Design review of a minibinder against a Clostridium prohead protease

The target is a prohead protease from Clostridium, possibly a single domain of it, and the binder has 68 residues. All structures and outcomes here are computational predictions, and none has been measured experimentally.

Target sequence: MVNIKKLMKDTLSDTEILNLTADKKVYFLHAENPKQPYIEYEIFDENGEEWAENKEIATNYYVQVDIFSKTDYTNLENKIKEIMTNAGFNRSMCADLYENDTQLFHKAMRFFITLNND

Starting design: DELFEKLERVMKNPKGRRILRKFSMRRYPEYYGSGLSPRDVYELALELIKENPKAMENQLRQILEAIQ

This is the structural model for those sequences.
């Protein structure tokens, strides 16, 4: 049922990703007082991909990973892309942003994956 | 109706506004630099309600669960 949230947490908790973060962990939706660089993840949409007998048998999940950093995040960005792709996620879009409140660079990275329902 | 009520509740909460802002990311160059203001987030949410109300409902539900 809520496997996508666990999948995101497990996937992003790869040692190579965590070693590039200050707090050695990843945050769901909103990090409270994190040390940069840090990562947040969220699931922003889901919809049916495949049906049989009016029953949804595969679901598309649309997710986002956010990097917040005061310095260059190229290594962290590349590692996230590699790990997410290896886990079966497909890249869709990304954006380079800036957070005026915290004065941090912000990379938003979107992915999607289709999972079979049990 | 219920969807707009949920949006209003999210926009009244600073944590909720921040989370919704992340969901509202666009591919437009104007998001380089400063990013989205609270008004931008609200207007984009109204657009998404028109285009894909199910996605907006899913986003708002997640946020309300997180801030409650």
């Amino acid at each position: 049922m809520v496997n996508i949230k666990k999948l995101m947490k497990d996937t992003l908790s790869d040692t190579e990703i965590l070693n590039l973060t200050a707090d050695k962990k990843v945050y769901f939706l909103h990090a409270e007082n994190p040390k940069q660089p840090y990562i947040e993840y969220e699931i922003f949409d889901e919809n049916g991909e495949e049906w049989a007998e009016n029953k949804e048998i595969a679901t598309n999940y649309y997710v986002q990973v956010d990097i917040f950093s005061k310095t260059d995040y190229t290594n962290l960005e590349n590692k996230i892309k590699e790990i997410m792709t290896n886990a079966g996620f497909n890249r869709s879009m990304c954006a380079d942003l800036y957070e005026n409140d915290t004065q941090l660079f912000h990379k938003a990275m979107r992915f999607f994956i289709t999972l079979n329902n049990d | 109706d219920e969807l707009f009520e949920k949006l209003e509740r999210v926009m009244k909460n600073p944590k909720g506004r921040r989370i919704l802002r992340k969901f509202s990311m666009r591919r437009y160059p104007e998001y380089y630099g400063s990013g989205l203001s609270p008004r931008d987030v609200y207007e984009l949410a109204l657009e998404l309600i028109k285009e894909n109300p199910k996605a907006m409902e899913n986003q708002l539900r997640q946020i309300l669960e997180a801030i409650q």

The binder lies across the target's strands and neighbouring loops. Its second helix sets Lys15, Arg18, Arg21 and Lys22 against target glutamates, while Ile19, Phe23 and Met25 supply nonpolar packing. In the following loop, Arg27 rests on target Met93 and Tyr31 on target Leu97. From the fourth helix, Gln59 and Gln62 hydrogen-bond to the backbone of target Phe44 and Ile43, respectively. Each mutant is compared with the parent sequence, meaning the best design up to that point.

Mutant 1. The edit p.Ala66Phe is expected to help. In the fourth helix, Ala66 only grazes target Leu29, whereas phenylalanine reaches across target Phe28, Leu29 and His30. Covering this loop with a broad ring probably outweighs the loss of binder Tyr31's contact with target Leu97. The mutant becomes the parent sequence.

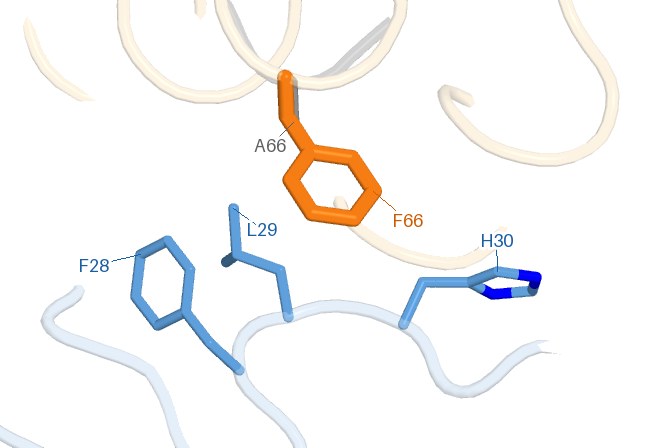
The p.Ala66Phe site beside target Phe28, Leu29 and His30, with the old side chain gray, the new one orange and target residues blue. These views use one predicted model apiece and draw its polar contacts as dashes; the discussion ignores those that don't recur across predictions.

Mutant 2. Together, p.Lys15Tyr/p.Met25Gln/p.Gly33Ser are expected to hurt badly. In the parent sequence, Lys15 packs against target His30 and forms a salt bridge with target Glu32, Met25 lies on target Leu97, His106 and Ala108, and loop residue Gly33 skims target Asp96 to Tyr98. The mutant has no reliable modelled placement. Lost charge, added polarity or a stiffer loop could each be responsible, and the three cannot be separated.

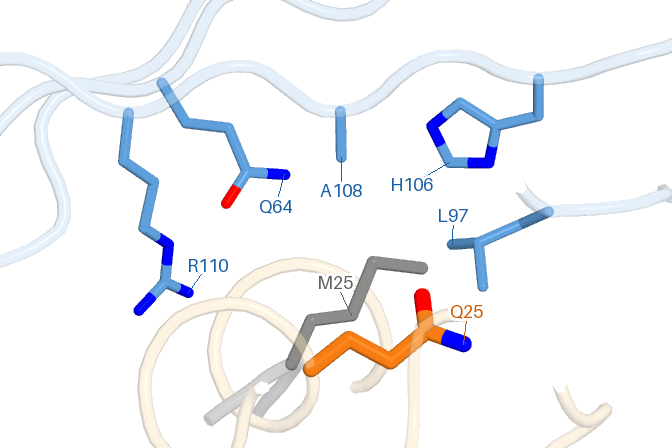
The p.Met25Gln site, with the mutant laid onto the earlier design's pose, near target Leu97, His106 and Ala108.

Mutant 3. With p.Phe66Leu, the prediction is a large setback. The ring that covered target Phe28, Leu29 and His30 is gone, and the binder can no longer be positioned with confidence. Branched leucine may fit this surface poorly. Smaller size alone is not the explanation, since alanine here supported a bound model.

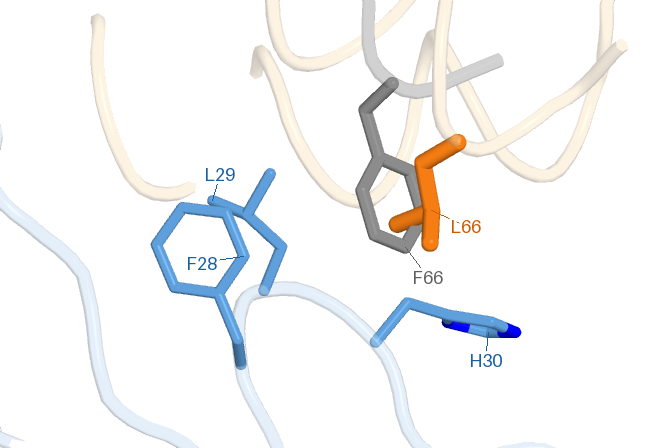
The p.Phe66Leu site with target Phe28, Leu29 and His30.

Mutant 4. The edit p.Gln62Trp is expected to hurt. Tryptophan packs against target Ile43 but gives up glutamine's hydrogen bond to that residue's backbone, and binder Phe23 loses touch with target Leu29. This stretch of strand seems better served by a polar partner than by bulk.

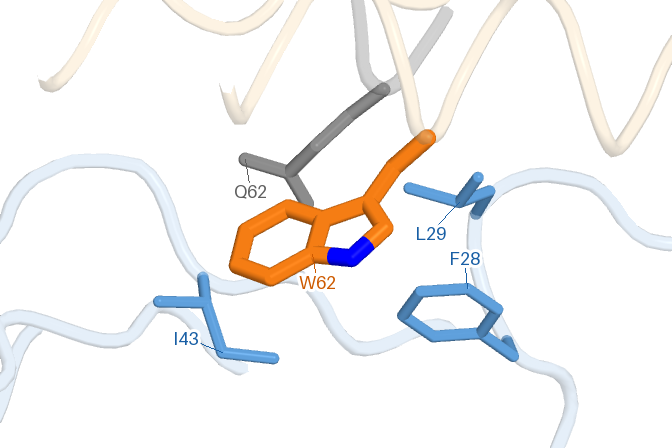
The p.Gln62Trp site with target Phe28, Leu29 and Ile43.

Mutant 5. A large gain is expected from p.Arg26Phe. Arginine at this loop position scarcely reaches target Met93, while phenylalanine settles against target Met93, Cys94, Ala95, Ala108 and Arg110. The ring probably buries a largely nonpolar patch, and it also removes a positive charge near target Arg110. Binder Lys22 loses a backbone hydrogen bond to target Gln64 and binder Phe66 leaves target Phe28, apparently at modest cost. This is the new parent sequence.

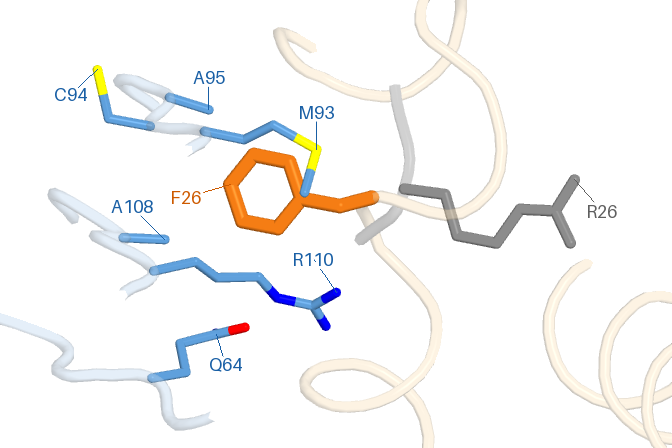
The p.Arg26Phe site among target Met93, Cys94, Ala95, Ala108 and Arg110.

Mutant 6. The edit p.Tyr32Lys is expected to make little difference. Tyrosine in the loop packs against target Met93, and lysine rests on target Ala95 instead. Its long aliphatic stem may be an adequate substitute for the ring. The parent sequence keeps Tyr32.

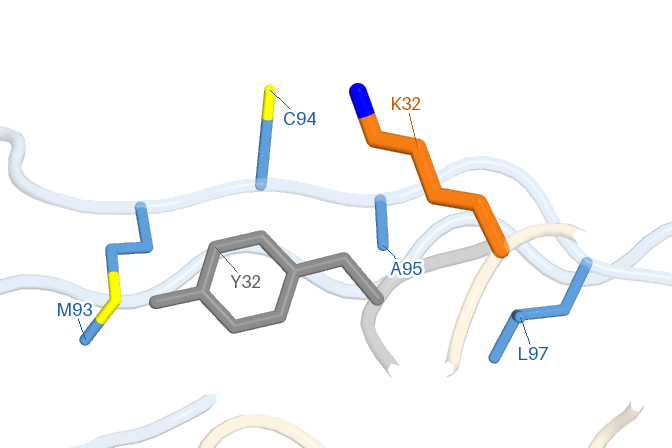
The p.Tyr32Lys site with target Met93, Cys94, Ala95 and Leu97.

Mutant 7. The combination p.Arg18His/p.Gly35Asn/p.Ala55Met is expected to help. In the second helix, His18 still packs against target His30, though without arginine's hydrogen bond to it, and trades the salt bridge with target Glu40 for packing and a hydrogen bond. Where Gly35 only brushed target Leu97, Asn35 hydrogen-bonds to the backbone of target Tyr98. In the fourth helix, Met55 lies against target Asp45, which alanine hardly reached. Binder Phe26 also gains contact with target Gln64. No single edit can be credited, and all three enter the parent sequence.

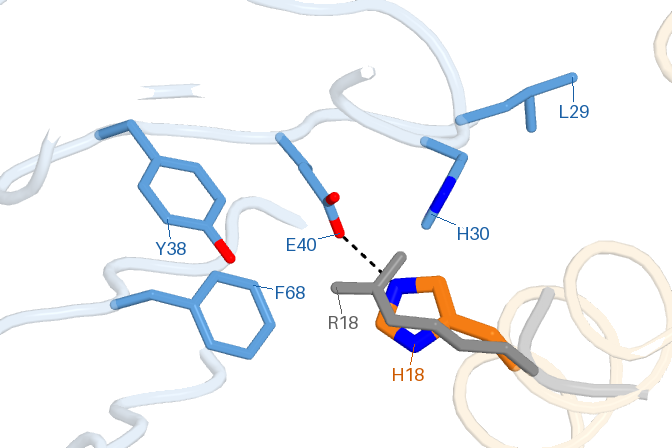
The p.Arg18His site with target Leu29, His30, Tyr38, Glu40 and Phe68.

Mutant 8. For p.Asn35Ser, the expectation is that it hurts. The shorter serine loses the hydrogen bond to the backbone of target Tyr98 and only just reaches that residue, while binder Phe26 slips off target Gln64. A change in how the loop sits may matter more than the bond itself.

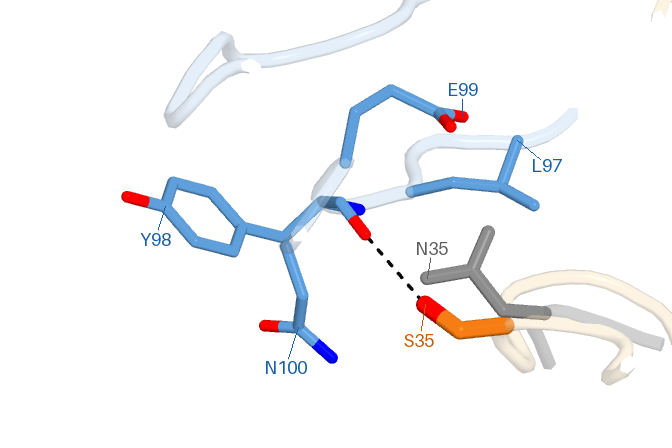
The p.Asn35Ser site with target Leu97, Tyr98, Glu99 and Asn100.

Mutant 9. The edits p.Phe23Met/p.Met25Ile/p.Gln59Asn are expected to hurt as a set. Met23 keeps the contact with target Phe44 and the backbone hydrogen bond to target Arg110, but loses target Leu29 and Glu42. Ile25 holds target Leu97 but not Ala108. Asn59 preserves the hydrogen bond to target Phe44 and adds packing there. Elsewhere, binder Lys22 shifts from target Arg110 toward Gln64 and Asp66, binder Gln62 gains target Leu29, and binder Phe26 loses target Gln64. Thinner packing along the second helix is a plausible cause, though no edit is isolated.

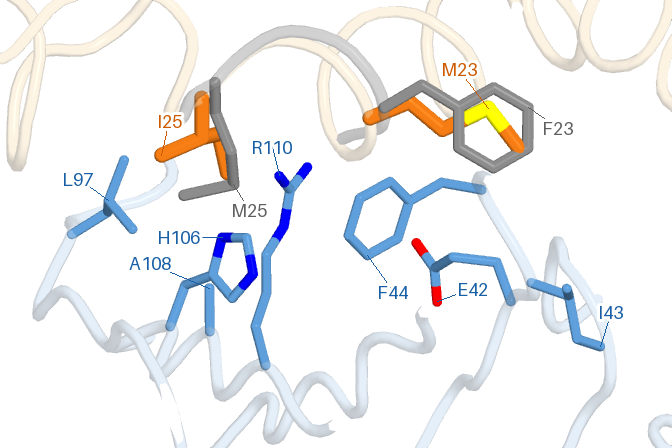
The p.Phe23Met/p.Met25Ile sites with target Glu42, Phe44, Leu97, Ala108 and Arg110.

Mutant 10. Although it conserves charge, p.Lys22Arg is expected to hurt severely. Lysine forms salt bridges with target Glu40 and Glu42 and hydrogen-bonds to the backbone of target Leu29, while its own backbone bonds to target Arg110. With arginine, no dependable bound arrangement emerges. The broad guanidinium group probably cannot fit where lysine's compact amine does.

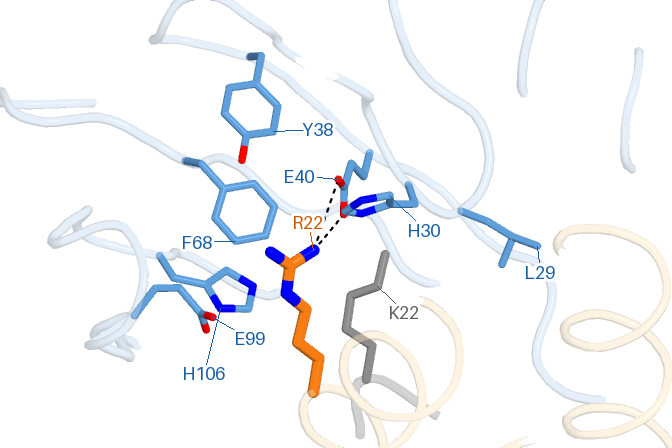
The p.Lys22Arg site with target Leu29, His30, Tyr38 and Glu40.

Mutant 11. The edit p.Gly33Leu is expected to do substantial harm. Glycine lies at the fringe of target Asp96 and Leu97, and leucine merely grazes Leu97. Binder Met25 gains target His106, but binder Tyr32 loses target Met93 and binder Phe26 loses target Gln64. These small shifts do not fully explain the outcome. The loop may need glycine's backbone freedom, which would also fit mutant 2.

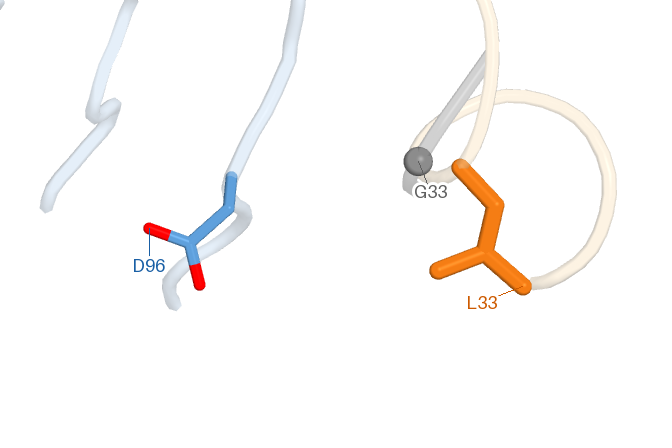
The p.Gly33Leu site beside target Asp96.

Mutant 12. Making p.Phe26Leu is expected to hurt greatly. Leucine retains target Met93, Cys94 and Arg110 but no longer reaches Gln64, Ala95 or Ala108. Binder Lys22 gains a backbone hydrogen bond to target Gln64 and binder Met25 meets target His106, without making up the loss. Taken with mutant 5, this suggests that the patch needs a ring's breadth as well as hydrophobicity.

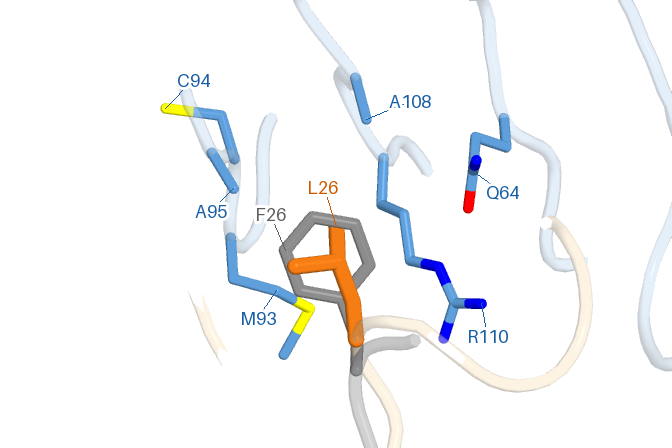
The p.Phe26Leu site among target Gln64, Met93, Cys94, Ala95, Ala108 and Arg110.

Mutant 13. A steep loss is expected from p.Tyr32Glu. Tyrosine's packing on target Met93 disappears, glutamate finds no lasting partner, and binder Phe26 loses target Gln64. Since lysine was tolerated, the ring itself seems dispensable. More likely, a carboxylate suits neither the nonpolar patch nor this generally acidic face.

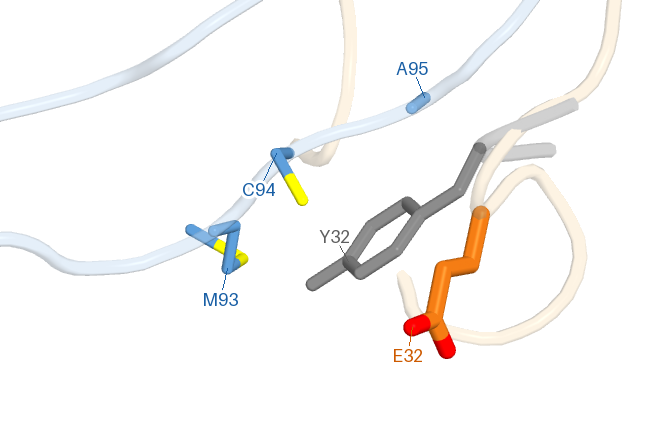
The p.Tyr32Glu site with target Met93, Cys94 and Ala95.

Mutant 14. The charge reversal p.Arg21Glu is expected to hurt. Arginine forms a salt bridge with target Glu99, whereas glutamate makes no stable contact and would be expected to repel it. Binder His18 also loses its packing on target His30 and its hydrogen bond to target Glu40, and binder Phe26 leaves target Gln64, suggesting a wider shift of the helix.

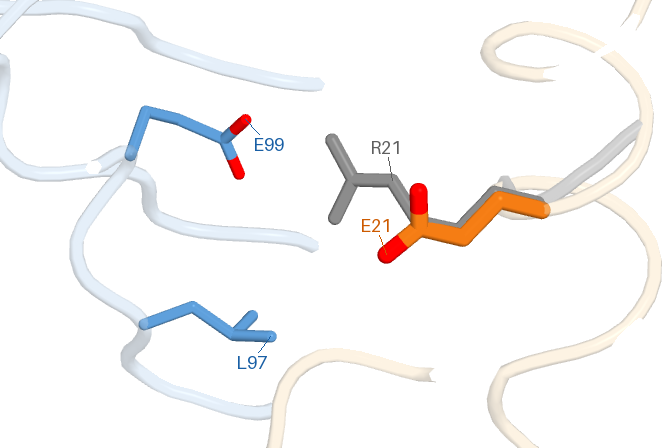
The p.Arg21Glu site with target Leu97 and Glu99.

Mutant 15. The edit p.Asn35Pro is expected to be roughly neutral. Proline gives up the hydrogen bond to target Tyr98 and only brushes target Leu97 and Tyr98, so that bond is not essential. Unlike serine, proline may compensate by holding the loop in a suitable shape. Asn35 stays in the parent sequence.

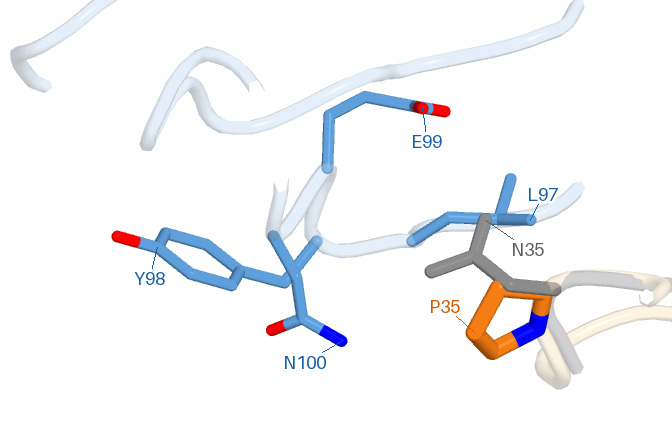
The p.Asn35Pro site with target Leu97, Tyr98, Glu99 and Asn100.

Mutant 16. The edit p.Leu36Gln is expected to hurt. Neither side chain at this loop position keeps contact with the target, and the only interface change is that binder Phe26 loses target Gln64. Direct contacts explain little here, but leucine may support the loop from within the binder.

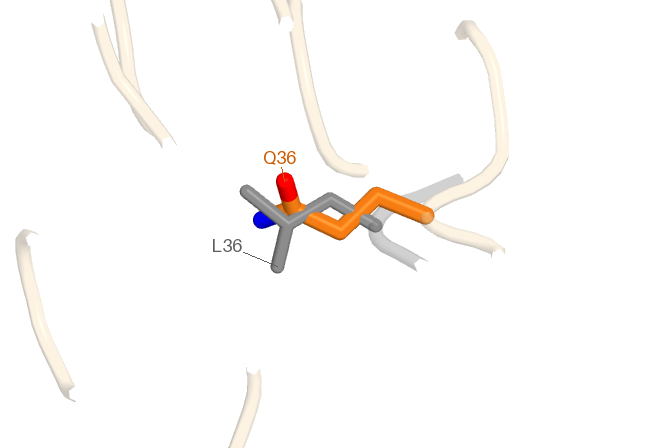
The p.Leu36Gln site, with no target residue close enough to be drawn.

The best design is mutant 7, which carries p.Arg18His/p.Arg26Phe/p.Gly35Asn/p.Ala55Met/p.Ala66Phe relative to the start. It is predicted to be a large improvement on the starting design, and its interface is modelled with confidence.

Final design: DELFEKLERVMKNPKGRHILRKFSMFRYPEYYGSNLSPRDVYELALELIKENPKMMENQLRQILEFIQ

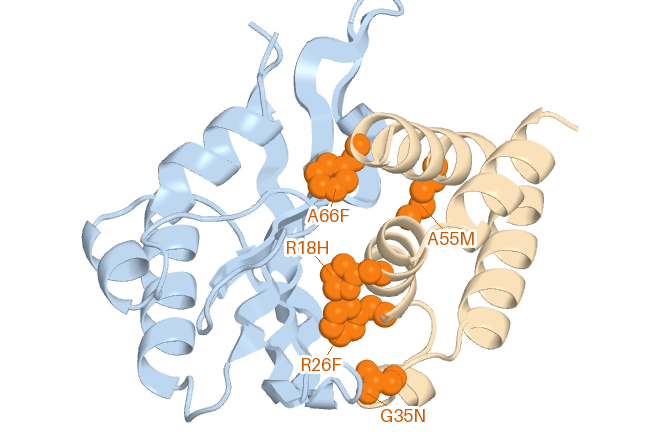
The whole final complex, with the target pale blue, the binder pale orange and the side chains that differ from the start as orange spheres.

For this target, the predictions favor aromatic cover at two sites: binder Phe26 on the patch around target Met93, Ala95 and Ala108, and binder Phe66 on target Leu29 and His30. They also favor positive charge opposite the glutamates, specifically lysine at binder position 22 for target Glu40 and Glu42, and Arg21 for target Glu99. Binder Gln62 suits the backbone of target Ile43. Binder Lys15, His18, Phe23, Met25, Met55 and Gln59 are reasonable to keep, though they were only varied in groups.

In the binder's loop, the predictions favor Gly33 and Leu36, with tyrosine or lysine at 32 and asparagine or proline at 35. They argue against leucine at 26, 33 or 66, glutamate at 21 or 32, arginine at 22, serine at 35, glutamine at 36 and tryptophan at 62.